# Fitting an antibody to the strands and loops of a Bacillus protein

A surface that mixes exposed hydrophobic side chains with polar groups poses a double problem. A binder must shield the former from water while finding hydrogen-bond partners for any of the latter that it buries. The site considered here, on the group-specific protein from Bacillus, is such a surface, with phenylalanine, isoleucine and proline lying among serine, glutamine and accessible backbone. The binder is an antibody Fv. All structures and effects on binding are computed predictions, not measurements.

Target sequence: MKGEVINMPPKPPKPKGPQTLSTGILRRHSNVVFITVDVMNVDPNNVHSVAVQMFDWSSNLPVVIPLLTPSIQFVSPNQAVFFFSDSLPLNLRVYEVRIVHPGDEDVVINVSGISGNPIFDPKEVDTVLQHDLVKLKLE

Starting design: VH: QVQLVQSGAEVKKPGASVKVSCKAFGYTFTTYYIHWVRQAPGQGLEWVGWINTYSGNTNYAQKFQGRVTMTRDTSISTAYMELSRLRSDDTAVYYCARLAPISDITPYLAYWGQGTMVTVSS VL: DIQMTQSPSSVSASVGDRVTIACRASQSFDNELNWYQQRPGKAPQLLIYAASTLQSGVPSRFSGSGSGTDFTLTINSLQPEDFATYYCQQTDETPLTFGGGTKLEIK

This is the structural model for those sequences.
Amino acid sequence: MKGEVINMPPKPPKPKGPQTLSTGILRRHSNVVFITVDVMNVDPNNVHSVAVQMFDWSSNLPVVIPLLTPSIQFVSPNQAVFFFSDSLPLNLRVYEVRIVHPGDEDVVINVSGISGNPIFDPKEVDTVLQHDLVKLKLE
Amino acid sequence: QVQLVQSGAEVKKPGASVKVSCKAFGYTFTTYYIHWVRQAPGQGLEWVGWINTYSGNTNYAQKFQGRVTMTRDTSISTAYMELSRLRSDDTAVYYCARLAPISDITPYLAYWGQGTMVTVSS
Amino acid sequence: DIQMTQSPSSVSASVGDRVTIACRASQSFDNELNWYQQRPGKAPQLLIYAASTLQSGVPSRFSGSGSGTDFTLTINSLQPEDFATYYCQQTDETPLTFGGGTKLEIK
């Protein structure tokens, strides 16, 4: 008769490819001076590209926040790269971070707002872990 | 207006080294990688490597590992590529190039220097 | 490393012809492929990125297609200014390798 129980096939893997992720609008902790995006690549074989833009929404409209670091970076196998904003202006109250993620689950990206000198301390209310980032469909 | 301006042509003997410069204008130098691409006479384009102009981190094509060194001087917005132990098949035009701003999912080299001819001959 | 094989290495064509240039990758990737045009003595210029997206200012007679390992550039109704060398480039992983080039010659 039938020899084996046929298991349901595994779900097809998601298509490989970049996707745009967003923190949404975050309210700035008063001590946050820099926004960071920390990228870890645990893919043992491939270099991945990651792009970051940051926007000041304090005026109801998005205004680009300058970065100190390259806005598009390549992360080698088993390495990390870091994005830093320029020092945030005193009147910036709310912001968004957008990330073009390569789509590979071996690339993990977290966002942090950090205080200035001397501590450079991350603030919990300005921290967004990757699983809390929202996918945007931008045209 | 983004512009990459390279140093002038060089003639070298086998075994020597060459250092090509690439000065950036019209943008904040440390906010984009600089890529190096070469082209031998009558031949195709060959990617040599990149440098992260902020950190100084580099990535070289395996063919050039051990012979190429990429550096930068952020105070004068200039990237450098040095190739050592030159041989005749290193004769090529060497380009520096920069990616386009983020506009889509896939990066591409939008801004190119004018090229630097390096001739290696006995 | 991902090797990019470009064919043909050269093609002769007349103004008004349709030309197709192929680029094959040694490893599959999604659409991380660019096409450049290079005129003699000049630096390359981008035509198409992400396999099929035309760069601003590029005439609509240029089109790109493909995914995975097989990609094509098509030029419909060749014009005199289209006689140049064309390169594909993959940007899925470093080294960011180019195809060997296709020289498009008049006649």

Numbering is sequential along each chain. Antibody residues are marked VH or VL, and unmarked residues belong to the target.

In the starting model, VH Tyr33, VH His35, VH Trp50 and VH Leu99 gather around Phe74 on a target strand. VH Tyr54 covers the preceding loop, from Leu68 to Pro70, while VH Ile102 reaches a second strand. Each variant is built from the running best and compared with it.

## CDR-H1 and CDR-H2 along the Pro70 loop

Combining VH Thr31Met in CDR-H1 with VH Asn52Leu in CDR-H2 is predicted to weaken binding. The threonine shares a backbone hydrogen bond with Ser71, and the asparagine rests against Pro70 while hydrogen-bonding to Gln73. The variant cannot be placed reliably on the target, so its contacts are unknown. Leucine is close to asparagine in size but lacks its amide, a plausible cost, although either swap could be responsible.

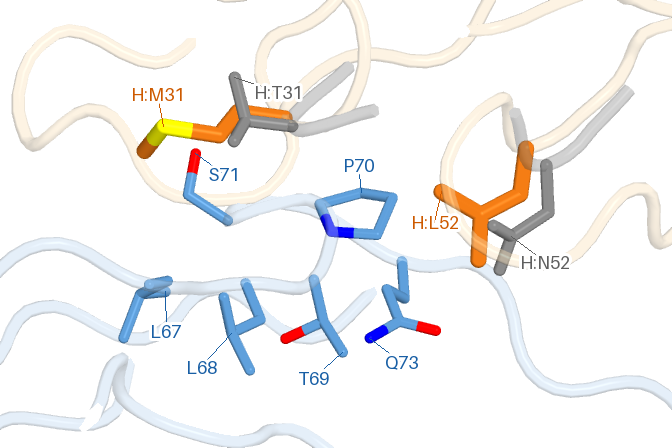
VH Thr31Met and VH Asn52Leu are overlaid on the earlier pose near Pro70, Ser71 and Gln73, with old side chains gray, new ones orange and target residues blue. Each close-up shows one of several predicted models, with close polar atoms joined by dashes; the discussion ignores those that don't recur across predictions.

The pair VH Tyr33Thr and VH Asn52Tyr is also predicted to be damaging, leaving the starting design as the running best. VH Tyr33 lies across Pro70, Gln73 and Phe74 and hydrogen-bonds to the Phe74 backbone. No dependable arrangement emerges for the variant. Threonine is probably too short to do this work, and a ring at VH position 52 may be too bulky to stand in for the amide.

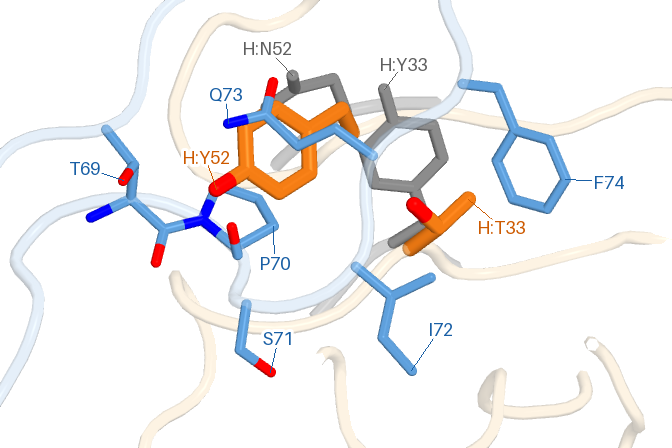
VH Tyr33Thr and VH Asn52Tyr are overlaid on the earlier pose beside target residues Thr69 to Phe74.

## CDR-H3 and the rim of the site

With VH Asp104Gly in CDR-H3, the antibody is predicted to bind more tightly, and this variant becomes the running best. The aspartate has no persistent partner on the target, and glycine only grazes Val100. So faint a contact explains little. The benefit may come from removing a charge near a nonpolar surface or from letting the loop bend more freely.

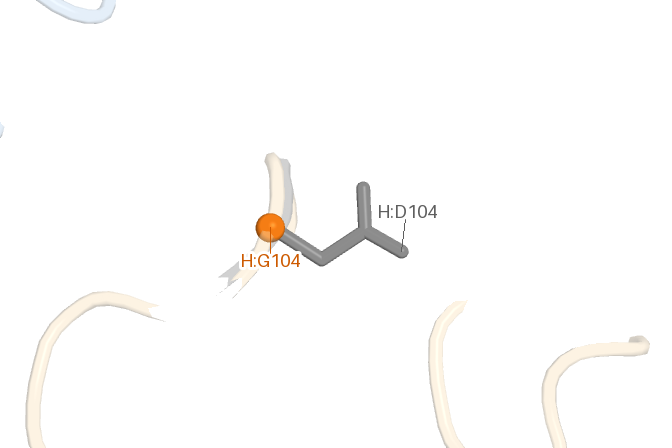
VH Asp104Gly is shown with no target residue near enough to draw.

In the same loop, VH Ala100Gly is predicted to be advantageous and is carried forward. Both residues merely brush Ile72, and a salt bridge between VL Asp92 and Lys14 is lost elsewhere. The contacts therefore do not account for the gain.

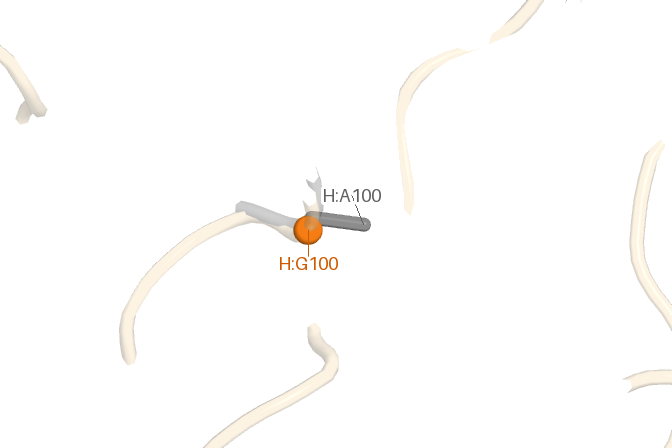
VH Ala100Gly is shown with no target residue in drawing range.

When VH Tyr54Glu in CDR-H2 accompanies VL Phe29Ile in CDR-L1, the modelled interface deteriorates sharply, and both swaps are dropped. The variant's placement is uncertain, but it trades a broad ring lying over Leu68, Thr69 and Pro70 for a carboxylate that is costly to remove from water. VL Phe29 has no lasting target contact, yet it may support its own loop, so its replacement could contribute too.

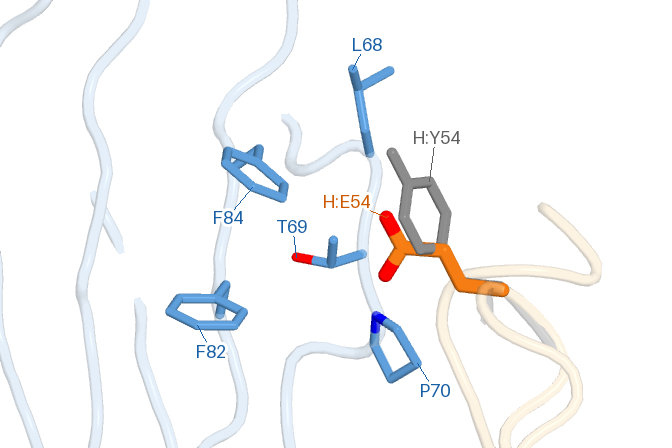
VH Tyr54Glu is overlaid on the earlier pose near Leu68, Thr69, Pro70, Phe82 and Phe84.

Back in CDR-H3, VH Pro107Asn is predicted to strengthen binding and joins the running best. Proline leans against Phe74, whereas asparagine forms a hydrogen bond with Ser49. Since other side chains already surround Phe74, a partner for the serine may be worth more than additional nonpolar cover.

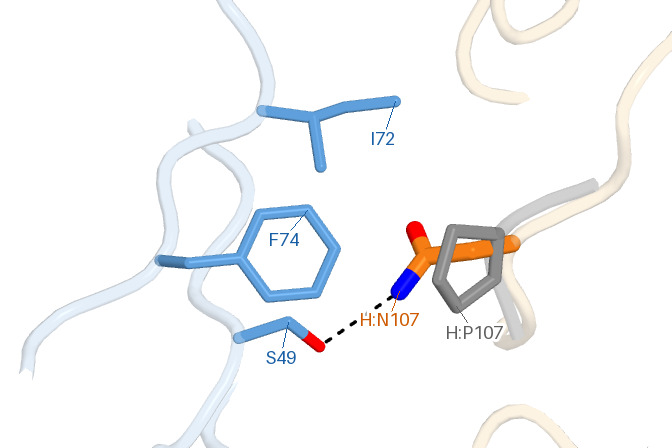
VH Pro107Asn is shown with Ser49, Ile72 and Phe74.

## The pocket around Phe74 and its borders

The CDR-L3 swap VL Leu96Tyr is predicted to be severely damaging and is not kept. Leucine scarcely reaches Phe74, while tyrosine sits against it. Elsewhere, VH Thr30 gains a hydrogen bond to the Leu68 backbone, VH Tyr54 meets Phe84, and VH Ile105 meets Ser49. However, VH His35 loses its contact with Phe74, and VH Asn107 loses its bond to Ser49. In this setting, the larger ring appears to shift the interface at the expense of more useful interactions.

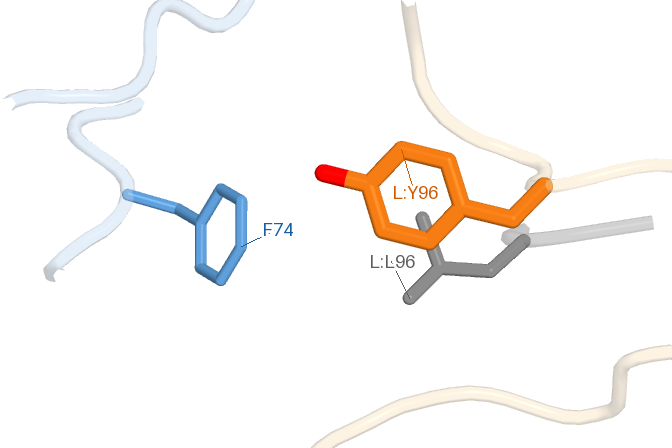
VL Leu96Tyr is shown beside Phe74.

Together, VH Asn59Val in CDR-H2 and VH Gly100Glu in CDR-H3 are predicted to be tolerated without clear benefit, so the running best stands. Valine keeps the asparagine's glancing contact with Ser76 but not with Val47, and glutamate finds no steady partner. VH Tyr54 exchanges Pro70 for Phe84, VH Pro101 meets Ile72, and VH Ile105 meets Ser49. These gains may offset the loss of the VH Thr31 bond to Ser71 and the VH His35 contact with Phe74.

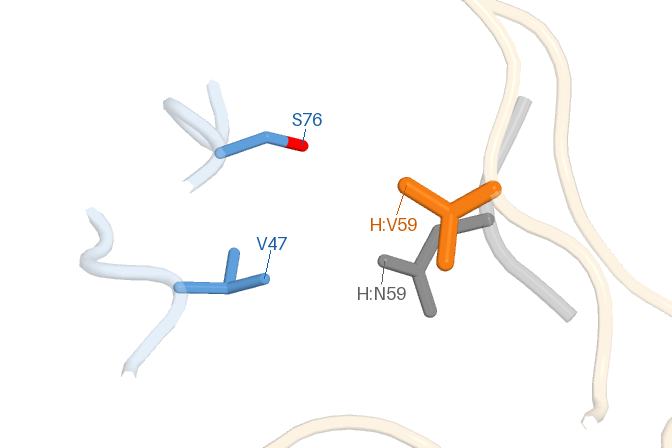
VH Asn59Val is shown with Val47 and Ser76.

A variant carrying VH Asn52Met and VH Asn107Thr is predicted to bind far more weakly and is set aside. The two asparagines hydrogen-bond to Gln73 and Ser49, respectively, and no trustworthy pose is found without them. Methionine is a poor hydrogen-bond partner, and threonine has a shorter reach than asparagine. Both bonds may therefore be lost, though their contributions cannot be separated.

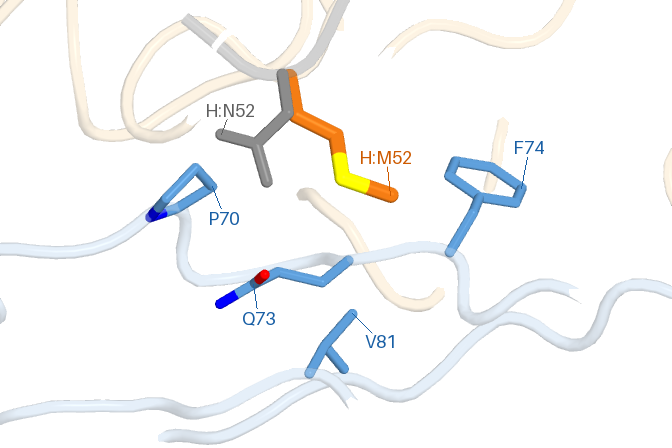
VH Asn52Met is overlaid on the earlier pose near Pro70, Gln73, Phe74 and Val81.

## The VH surface around Ser71, Ile72 and Pro18

Pairing VH Thr31Leu in CDR-H1 with VH Ile105Met in CDR-H3 is predicted to weaken binding greatly, and neither is retained. Beforehand, the threonine bonds to Ser71 and the isoleucine rests on Pro18; afterwards, the contacts are unresolved. Leucine could in principle make the same backbone bond, so the cause is unclear. Both swaps remove a beta-branched side chain, which may help set the shape of each loop.

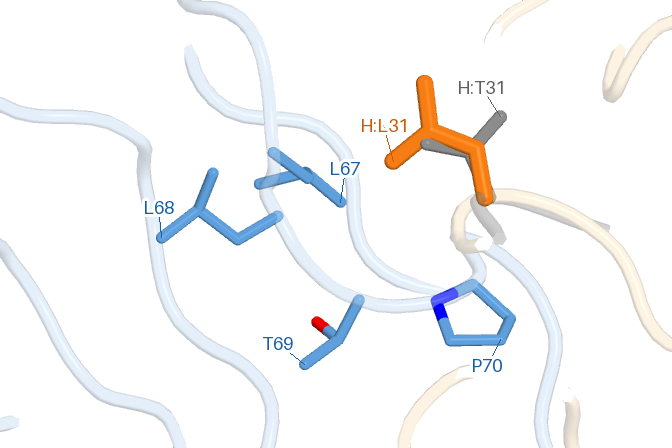
VH Thr31Leu is shown beside target residues Leu67 to Pro70.

With VH Gly100Leu alone, the modelled interface deteriorates badly, so glycine stays. Glycine lightly touches Ile72, while the leucine variant has no reliable placement. Size alone is an inadequate explanation, because glutamate is tolerated here alongside VH Asn59Val. Perhaps glutamate can turn toward water, whereas leucine tucks inward and disturbs CDR-H3.

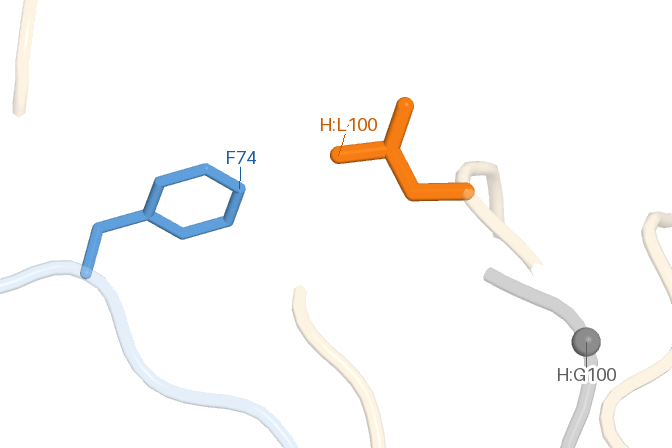
VH Gly100Leu is overlaid on the earlier pose near Phe74.

The neighbouring swap VH Leu99Val leaves predicted binding essentially unchanged and is not adopted. Leucine contacts Ile72 and Phe74, while the shorter valine holds neither. Compensation may come from new contacts of VH Thr30 with the Leu68 backbone, VH Tyr54 with Phe84, and VH Ile105 with Ser49. A centrally placed side chain is thus not always indispensable.

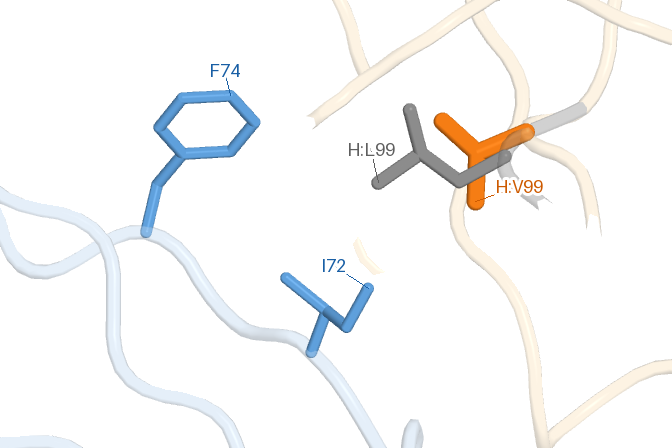
VH Leu99Val is shown with Ile72 and Phe74.

VH Thr30Tyr in CDR-H1, together with VH Ile102Asn in CDR-H3, is predicted to be highly damaging, and the variant is discarded. The threonine only skims Leu68 to Pro70, but the isoleucine spans Ala51, Val52, Gln53, Ser71 and Ile72. The new contacts cannot be assigned with confidence. An amide probably suits this largely nonpolar patch poorly, although crowding by the tyrosine is also possible.

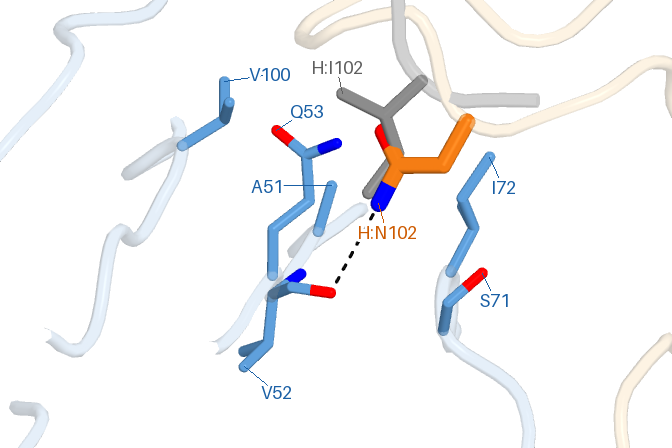
VH Ile102Asn is shown among Ala51, Val52, Gln53, Ser71, Ile72 and Val100.

## CDR-L3 beside Val47 and Phe74

When VH Leu109Phe in CDR-H3 is combined with VL Thr94Met in CDR-L3, the modelled interface improves, and both enter the running best. Methionine preserves the threonine's contact with Val47 and extends to Phe74, as suits a long, flexible, nonpolar side chain. Neither residue at VH position 109 engages the target steadily, but an indirect contribution from phenylalanine cannot be excluded.

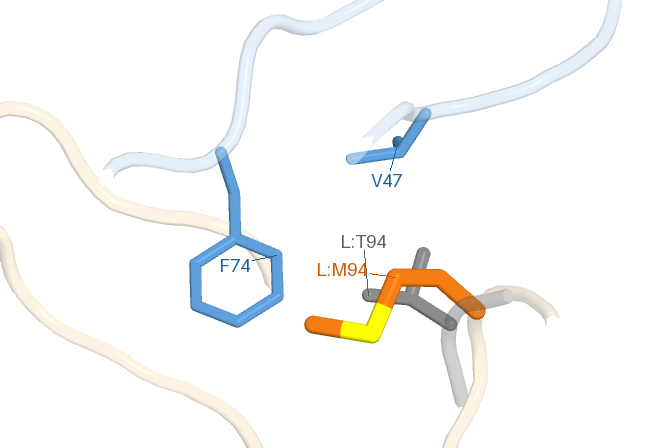
VL Thr94Met is shown with Val47 and Phe74.

On this background, VH Asn59Gly with VL Leu96Tyr is predicted to strengthen binding, and the pair is kept. Glycine gives up faint contacts with Val47 and Ser76. Tyrosine settles against Phe74, which the leucine no longer reaches. This time VH His35 stays on Phe74, and VH Asn107 keeps its bond to Ser49. Because the same tyrosine is predicted to be severely damaging in the earlier setting, its effect seems to depend on its surroundings. VH Gly59, VH Phe109 or VL Met94 may help accommodate it, but these variants do not establish which.

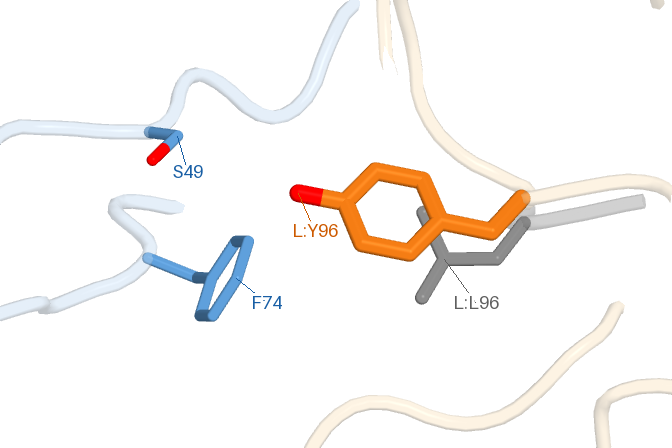
VL Leu96Tyr is shown with Ser49 and Phe74.

## The whole interface

The best design overall carries Asn59Gly, Ala100Gly, Asp104Gly, Pro107Asn and Leu109Phe in VH, and Thr94Met and Leu96Tyr in VL. It is predicted to bind far more tightly than the starting design, and its interface is modelled with confidence.

Final design: VH: QVQLVQSGAEVKKPGASVKVSCKAFGYTFTTYYIHWVRQAPGQGLEWVGWINTYSGNTGYAQKFQGRVTMTRDTSISTAYMELSRLRSDDTAVYYCARLGPISGITNYFAYWGQGTMVTVSS VL: DIQMTQSPSSVSASVGDRVTIACRASQSFDNELNWYQQRPGKAPQLLIYAASTLQSGVPSRFSGSGSGTDFTLTINSLQPEDFATYYCQQTDEMPYTFGGGTKLEIK

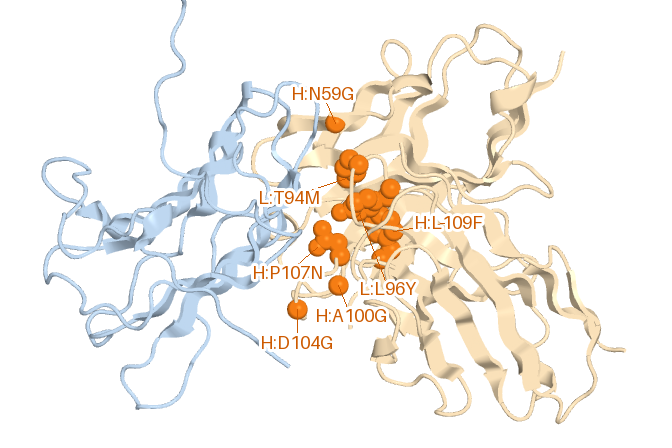
The final complex is shown with the target pale blue, the binder pale orange and the side chains that differ from the start as orange spheres.

The predictions favor an aromatic and nonpolar enclosure for Phe74, built from VH Tyr33, VH His35, VH Trp50 and VL Met94, with leucine or valine acceptable at VH position 99. VL Tyr96 belongs there only in a setting that preserves the neighbouring contacts. Beyond this pocket, the favored designs keep a ring at VH position 54 over the Pro70 loop and branched hydrophobic side chains at VH positions 102 and 105. They also supply hydrogen bonds from the VH Thr31 backbone to Ser71, from VH Asn52 to Gln73, and from VH Asn107 to Ser49. Glycine is preferred at VH positions 100 and 104.

The predictions argue against leucine at VH position 100. On the less direct evidence of paired swaps, they also discourage replacing VH Thr31 or VH Asn52, shortening VH Tyr33, and putting charged or strongly polar groups at VH positions 54 and 102. Added bulk is favored where it covers the target's hydrophobic surface while leaving the surrounding hydrogen bonds intact.